# Designing a nanobody against ribosomal protein uS8

Our target is small ribosomal subunit protein uS8 from Cutibacterium acnes.

Target sequence: MTMTDPIADMLTRLRNANQAYHDQTSMPHSKIKAGIAGILKSEGYIADYKVNEPKEGEVGKTLTLTLKYGENRERSIAGVRRISKPGLRVYAKSTALPKVLGGLGIAIISTSQGLLTDKQAHEKSVGGEVLAYVW

Starting nanobody, numbered sequentially rather than by an antibody scheme: QWQLVESGGGLVQAGGSLRLSCTASGRTYRDYFDGWYRQTAGNEREWVAFIFSSGNTKYADSVKGRFTISRDNAKNTVYLQMNSLKPEDTAVYYCARILLTTTGLGFEYYWGQGTPVTVSS

The predicted pose of the binder on its target:
């Protein structure tokens, strides 16, 4: 386990838990991870998320994602991909925001106005760093 | 490089069925997705169904329960079974093989030529 890319770590934990049909997955909290979790919830990819205060002897808060599956155990997340990475950042201008699989999925974009989906960034005419795709 | 060939389109009455096929030639080591899109005159192509490497599928709400996407890996062929067809399903249907770009910004689409489907009332 490496902390050189905490977002990549989050997405890997989410992908693994989703593939294994786990109910939840947990990780060390950060503001960026909680923001990503918020978008995943609002876009219907996870059922919920919670930030837990550290218990005695623990360092830092814990972020727990509650995974979402549909009828017949259909996965709400079909795939997830880390795009911009430390050491190789990827940006998109407001005029060239990525559209994931014709609108089936979303791009999560870090902008001057906070974390937005590709649709929200388009509506607000802002660009930014493309953190991940989810579909 | 991919060559994708669709077949199975045609004219059918409402309530009928059609099965579209899309055969790919060529190979790649890159992960890809297969999907079907459709397009009516004057509009952008819209996605209809996807099948992912995991075997998971997703369908547009307008076709759920009526359309089924499937794949035969031995024949490198993707199918779209379209049942209970409606006049609003009339479109040119395109299969696509889709890869994440090498930069990670966006997707590379490889399209077939399109196969027209007309559903008469």
């Amino acid at each position: 386990m490496t902390m050189t890319d905490p977002i990549a770590d989050m997405l890997t934990r989410l992908r693994n838990a989703n593939q294994a049909y786990h109910d939840q997955t947990s990780m060390p909290h950060s503001k960026i991870k909680a923001g990503i979790a918020g978008i995943l919830k609002s876009e219907g990819y996870i059922a919920d998320y919670k930030v837990n205060e550290p218990k005695e002897g623990e360092v830092g808060k814990t972020l727990t994602l509650t995974l979402k599956y549909g009828e017949n155990r259909e996965r709400s997340i079909a795939g997830v991909r880390r795009i911009s990475k430390p050491g190789l950042r990827v940006y998109a201008k407001s005029t060239a925001l990525p559209k994931v699989l014709g609108g089936l999925g979303i791009a999560i974009i870090s902008t001057s106005q906070g974390l937005l989906t590709d649709k929200q960034a388009h509506e607000k005419s802002v660009g930014g760093e493309v953190l991940a795709y989810v579909w | 490089q991919w060559q994708l060939v669709e077949s199975g389109g045609g004219l059918v009455q409402a309530g009928g069925s059609l099965r579209l096929s899309c055969t790919a030639s060529g190979r790649t080591y890159r992960d890809y997705f297969d999907g079907w899109y459709r397009q009516t005159a004057g509009n952008e192509r819209e996605w209809v169904a996807f099948i992912f490497s995991s075997g998971n599928t997703k369908y547009a709400d307008s076709v759920k329960g009526r359309f089924t996407i499937s794949r035969d890996n031995a024949k490198n062929t993707v199918y779209l079974q379209m049942n209970s067809l409606k006049p609003e399903d009339t479109a040119v249907y395109y299969c696509a093989r889709i890869l994440l770009t090498t930069t990670g910004l966006g997707f590379e689409y490889y399209w077939g030529q399109g196969t027209p489907v007309t559903v008469s009332s």

Every structure and binding effect we discuss is predicted by computation; none is measured at the bench.

## CDR3 and the target surface around V90

Our first trial is T103G+L105P, and predicted affinity stays about the same. Binder position 103 has no stable contact with either residue. At 105, leucine lies against target V90 and P98, whereas proline meets I83, and the neighbouring binder G106 loses its backbone hydrogen bond to target Y133. The starting design remains the parent, the best design so far, on which we build.

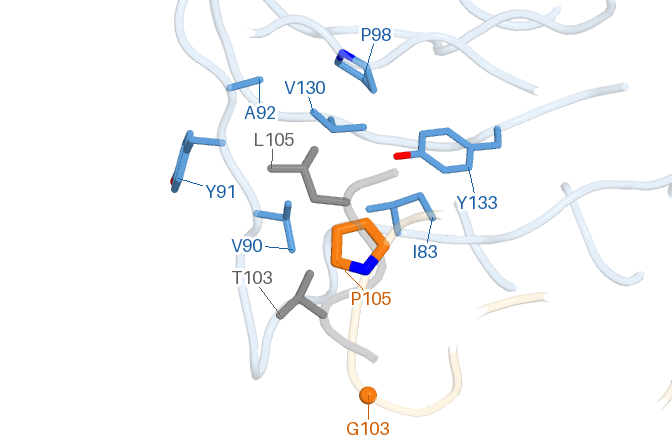
T103G+L105P near target I83, V90, P98 and Y133, with old side chains in gray, new ones in orange and target residues in blue. The close-ups each come from a single predicted structure, whose polar contacts are dashed; some don't hold up in repeat predictions, and the text doesn't count them.

With I98V+L105R, the nanobody is predicted to bind better. Valine keeps isoleucine's contact with target L101. Arginine trades P98 for I83 and L88 while retaining V90, and its backbone takes over the hydrogen bond to target Y133 from binder G106. Remember that arginine has a long hydrocarbon stem, which may suit this nonpolar patch, though we cannot separate the two replacements. Both go into the parent.

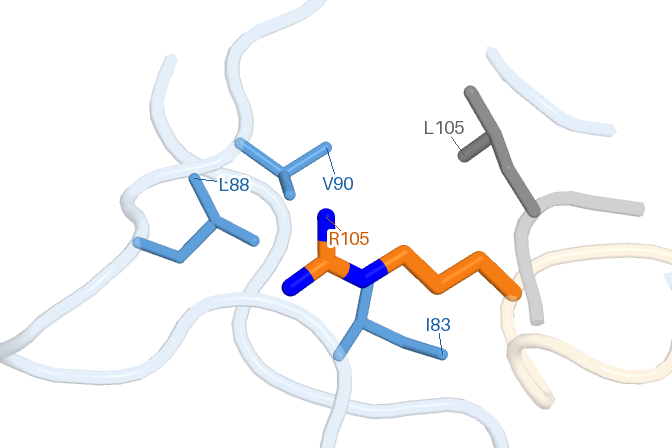
L105R beside target I83, L88 and V90, with the old binder laid onto the new pose.

Next, L100N+R105K leaves predicted binding essentially unchanged. Position 100 exchanges contact with target W135 for a hydrogen bond to R81, which also bonds to the nearby binder backbone. Lysine keeps target V90 and the backbone bond to Y133 but lets go of I83 and L88. Gains and losses may cancel, and we keep the parent.

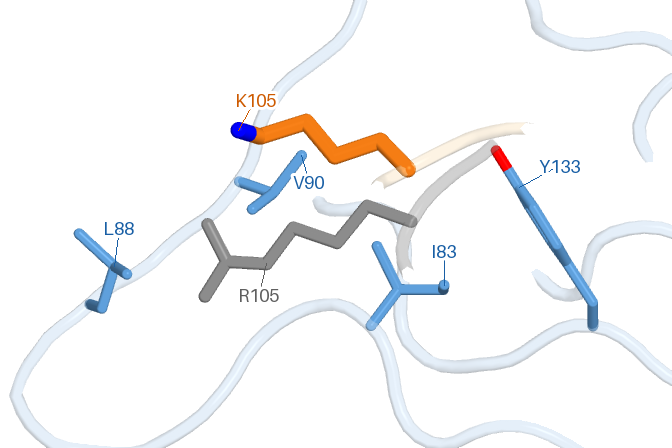
R105K with target I83, L88, V90 and Y133.

## CDR2 and the target's R75, R81 and W135

Now we try N56K+T57K, and predicted affinity decreases sharply. Binder N56 hydrogen-bonds to the backbone of target R75; lysine bonds to that of S76 instead and lies along E74, S76 and A78. At 57, the backbone bond to target E74 survives, but threonine's additional bond goes. Perhaps added positive charge is also unwelcome so near target R75.

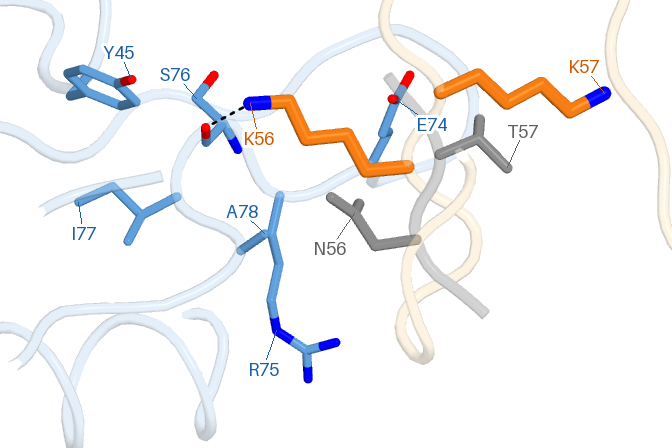
N56K+T57K alongside target E74, R75, S76 and A78.

F52M+L100V is also predicted to bind far worse. The binder's F52 ring rests against target A78, L101, L104 and W135, and methionine retains only A78. Valine at 100 still reaches target W135 and adds R81, but CDR3 loses contacts with L101 and Y133. A plausible reading is that a flexible chain cannot cover the surface that a flat ring does.

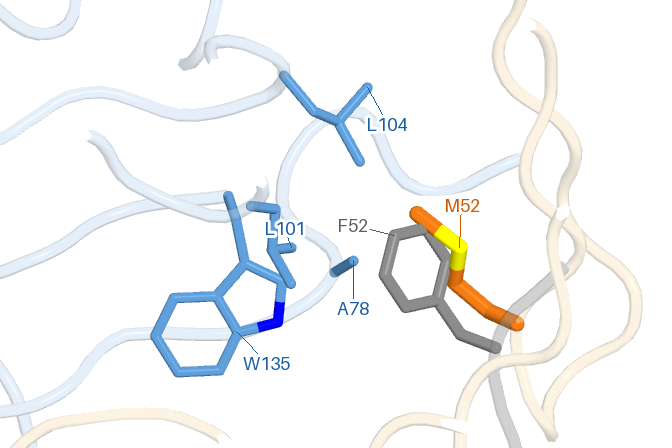
F52M among target A78, L101, L104 and W135.

For S54D+L100E, predicted affinity increases. Serine at 54 only grazes target R75, while aspartate forms a salt bridge with it. Glutamate at 100 preserves leucine's contact with target W135 and both lies against R81 and pairs with its charge. Each acid thus meets an arginine, which probably explains the gain, although their shares are unknown. We carry both forward.

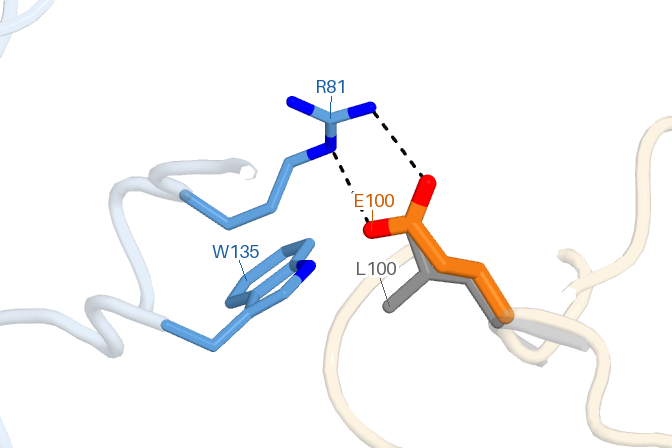
L100E next to target R81 and W135.

Then comes N56K+K58L, predicted to bind worse than this new parent. Lysine at 56 keeps the hydrogen bond to the target's R75 backbone and adds one at S76. Leucine at 58 still touches target L104, but it cannot make lysine's bonds to the backbone of S76 and W135. Binder Y37 also loses its bond to target L101. Those polar losses may outweigh the addition.

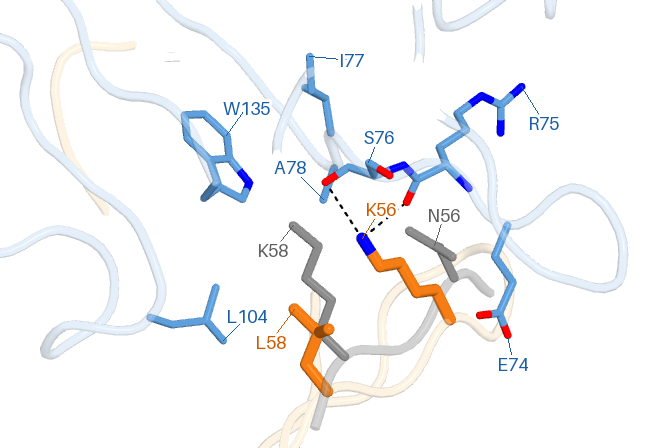
N56K+K58L with target R75, S76, L104 and W135.

## The hydrophobic patch around target L101

F52Y+G106R brings a large decrease in predicted affinity. Tyrosine holds on to target A78 and W135 but loses L104, and arginine at 106, like glycine, hardly reaches Y133. Binder Y109 even gains a hydrogen bond to the target's L101 backbone. These small shifts do not explain so large a drop; a poorly accommodated hydroxyl or the loss of glycine's flexibility might.

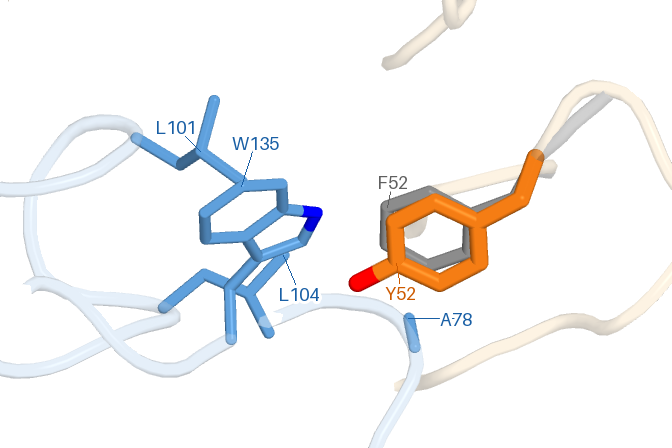
F52Y facing target A78, L101, L104 and W135.

Our next trial, T57L+Y109F, is predicted to bind better. Position 57 only brushes target E74, before and after. At 109, tyrosine skims target L101 and G102, whereas phenylalanine settles against L101. Removing the hydroxyl may let the ring sit more comfortably on that leucine. Binder N56 also gains packing against target R75, however, so either replacement could be helping. The parent now includes both.

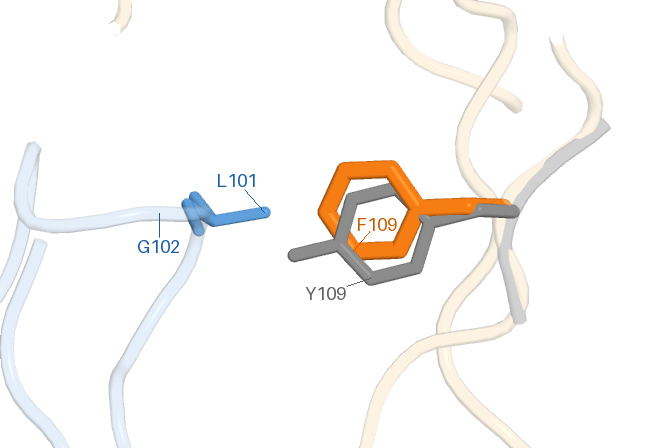
Y109F beside target L101 and G102.

## CDR3 and the CDR2 edge at target E74

When we make L57D+E100W, predicted affinity decreases. Aspartate puts a negative charge near target E74, where leucine was neutral. Tryptophan spreads over target R81, I83, Y133 and W135, but gives up the salt bridge to R81, and binder R105 loses its backbone bond to Y133. Here, matching charges seems to matter more than covering surface.

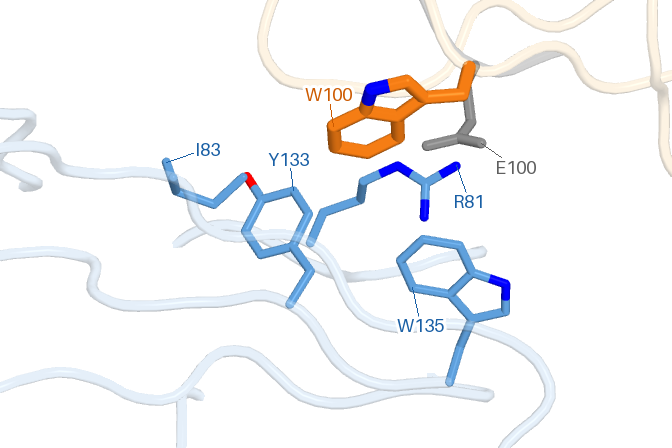
E100W against target R81, I83, Y133 and W135.

L57T+R105P is likewise predicted to bind worse. The restored threonine stays at the fringe of target E74. Proline keeps only I83 from arginine's patch on the target and has no backbone NH to donate; the bond to Y133 disappears. Binder E100 also loses its salt bridge to target R81. Proline was tolerated in our first trial, but this parent arguably has more to lose.

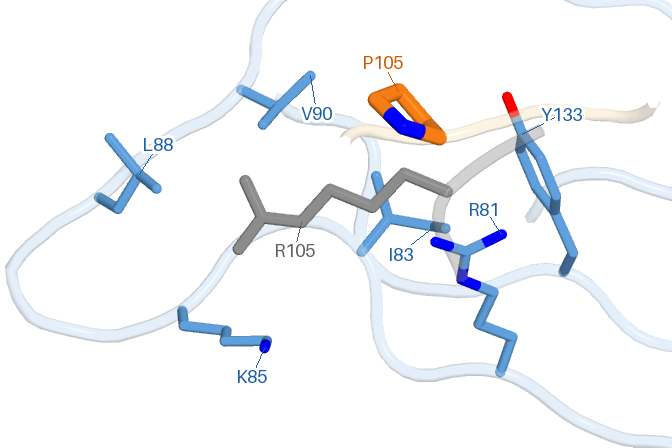
R105P near target R81, I83, L88, V90 and Y133.

With V98W+R105K, predicted affinity decreases steeply. Valine scarcely meets target L101, while tryptophan contacts V100, L101, Y133 and W135. Yet lysine at 105 keeps only a glancing touch on target L88, and the salt bridge from binder E44 to target K99 goes. Since R105K appeared earlier in a neutral pair, we might suspect that the bulky ring displaces its neighbours.

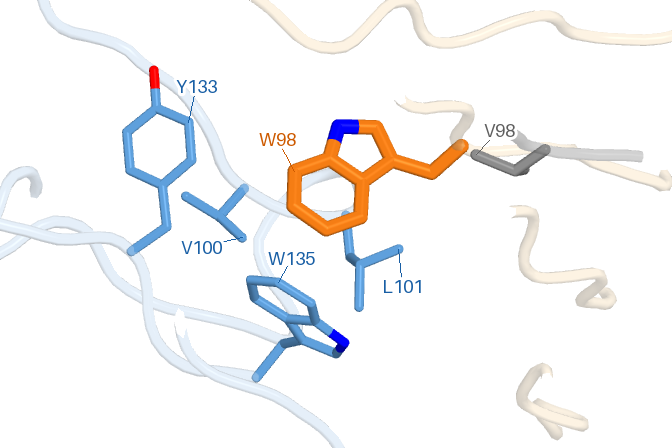
V98W among target V100, L101, Y133 and W135.

Next we test L57W+R105W, and the design is predicted to bind much worse. Tryptophan at 57 makes fuller contact with target E74 than leucine does. At 105, it reproduces arginine's contacts with target I83, L88, V90 and Y133, and removes a positive charge near K85. Binder N56 loses its packing on target R75, but the contacts offer no convincing explanation for a loss this large.

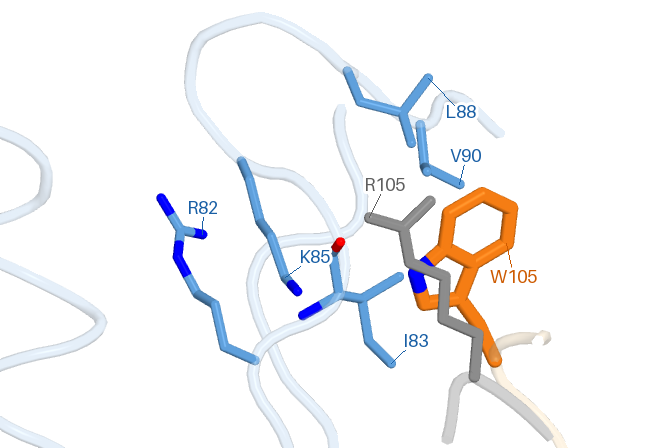
R105W beside target I83, K85, L88 and V90.

## The binder's aromatic core and its polar neighbours

F52T+L57Y gives a large decrease in predicted affinity. Tyrosine at 57 leans on target E74, but threonine at 52 holds none of phenylalanine's contacts with A78, L104 and W135. Binder F50 picks up target A78, while binder F33 loses W135. Threonine is probably too small to fill the space the ring leaves.

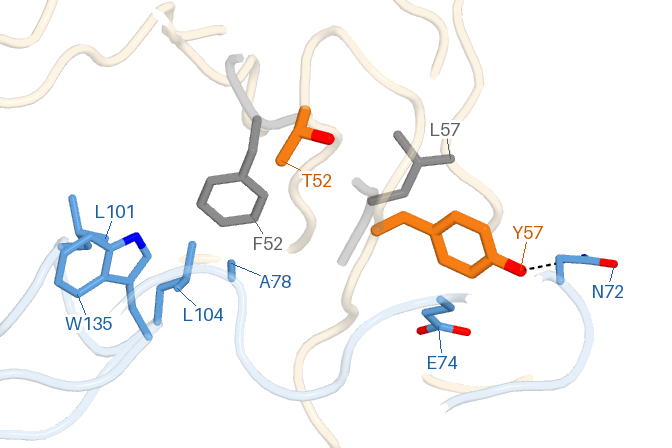
F52T+L57Y with target E74, A78, L104 and W135.

After R105D+F107V, the nanobody is predicted to bind far worse. Aspartate abandons target I83, L88 and V90 and only grazes Y133. Binder F107 lies against target V100, L101, Y133 and W135, whereas valine makes no lasting contact. Shortening both side chains appears to strip CDR3 of much of its hydrophobic grip.

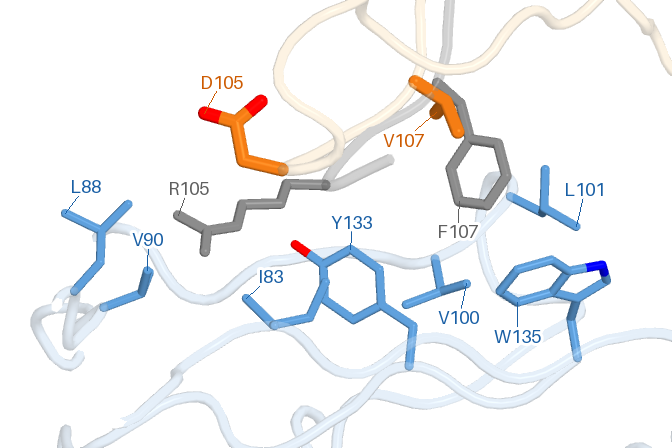
R105D+F107V near target I83, L88, V90, V100, L101, Y133 and W135.

Predicted affinity decreases with F52W+K58I. Tryptophan keeps phenylalanine's partners and adds target L101. Isoleucine, however, cannot make lysine's hydrogen bond to the target's S76 backbone, and binder N56 comes away from target R75. The cost may lie in these lost contacts, in the larger ring, or in both.

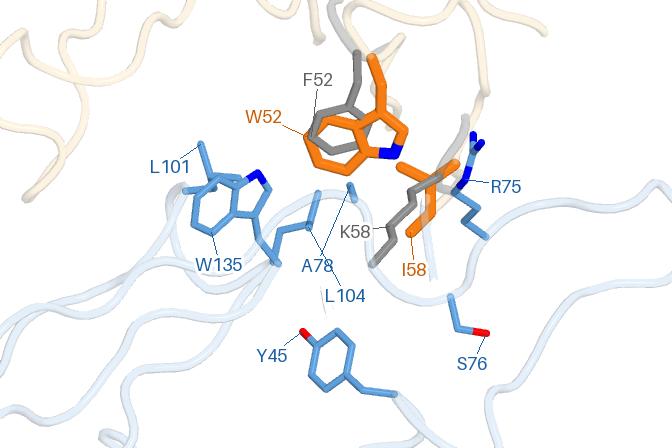
F52W+K58I alongside target R75, S76, A78, L101, L104 and W135.

N56Q+K58Q, too, is predicted to bind worse. Glutamine at 56 engages target R75 just as asparagine does. At 58, it loses the bond to the target's S76 backbone, and binder R105 loses its bond to Y133. Each pair that removes K58 has fared worse, which suggests, without isolating it, that the lysine is useful.

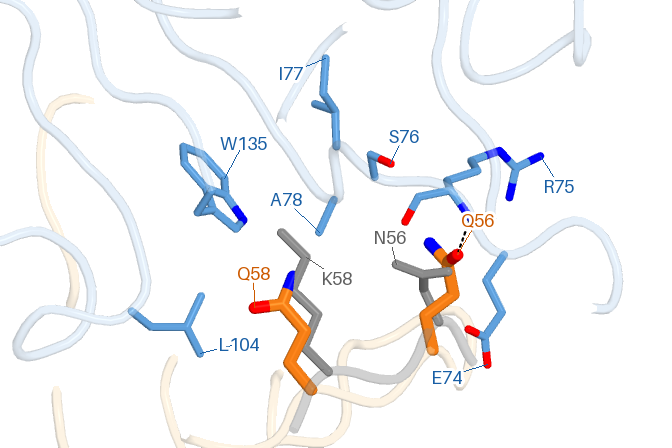
N56Q+K58Q next to target R75, S76 and L104.

For F33L+F52S, predicted affinity decreases greatly. Binder F33 rests on target L101 and W135, while leucine merely brushes W135. Serine at 52 loses the ring's hold on target A78, L104 and W135. Removing both rings probably leaves this hydrophobic surface poorly covered.

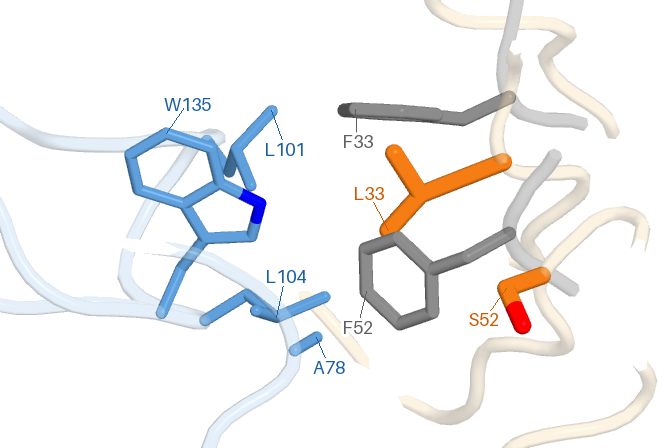
F33L+F52S facing target A78, L101, L104 and W135.

## The whole interface

Our best design carries S54D+T57L+I98V+L100E+L105R+Y109F. It is predicted to bind far better than the starting nanobody, and its interface is modelled with confidence.

Final sequence: QWQLVESGGGLVQAGGSLRLSCTASGRTYRDYFDGWYRQTAGNEREWVAFIFSDGNLKYADSVKGRFTISRDNAKNTVYLQMNSLKPEDTAVYYCARVLETTTGRGFEFYWGQGTPVTVSS

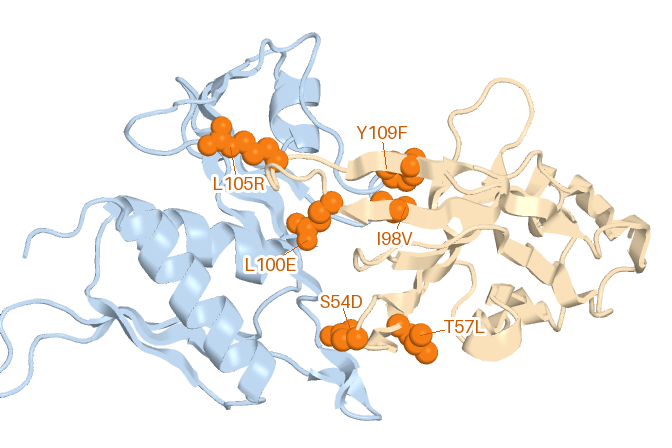
The final complex, with the target pale blue, the binder pale orange and side chains that differ from the start as orange spheres.

So what does this target want? Our replacements all come in pairs, so preferences at single positions are inferences. The predictions favor an aromatic centre: binder F33, W47, F50, F52, F107 and F109 together cover target L101, L104, Y133 and W135. Around it, they favor acids at binder 54 and 100 opposite target R75 and R81, binder N56 and K58 bonding to the target backbone, and arginine at 105 lying across target I83, L88 and V90. In the framework, binder Y37 bonds to the target's L101 backbone, and binder E44 pairs with target K99.

The predictions disfavor shrinking the rings at binder 33, 52 and 107, and no tested alternative to F52, even an aromatic one, appears in an improved design. They also argue against lysine at 56, charged or aromatic residues at 57, and tryptophan at 98, 100 or 105, however much of the target it touches.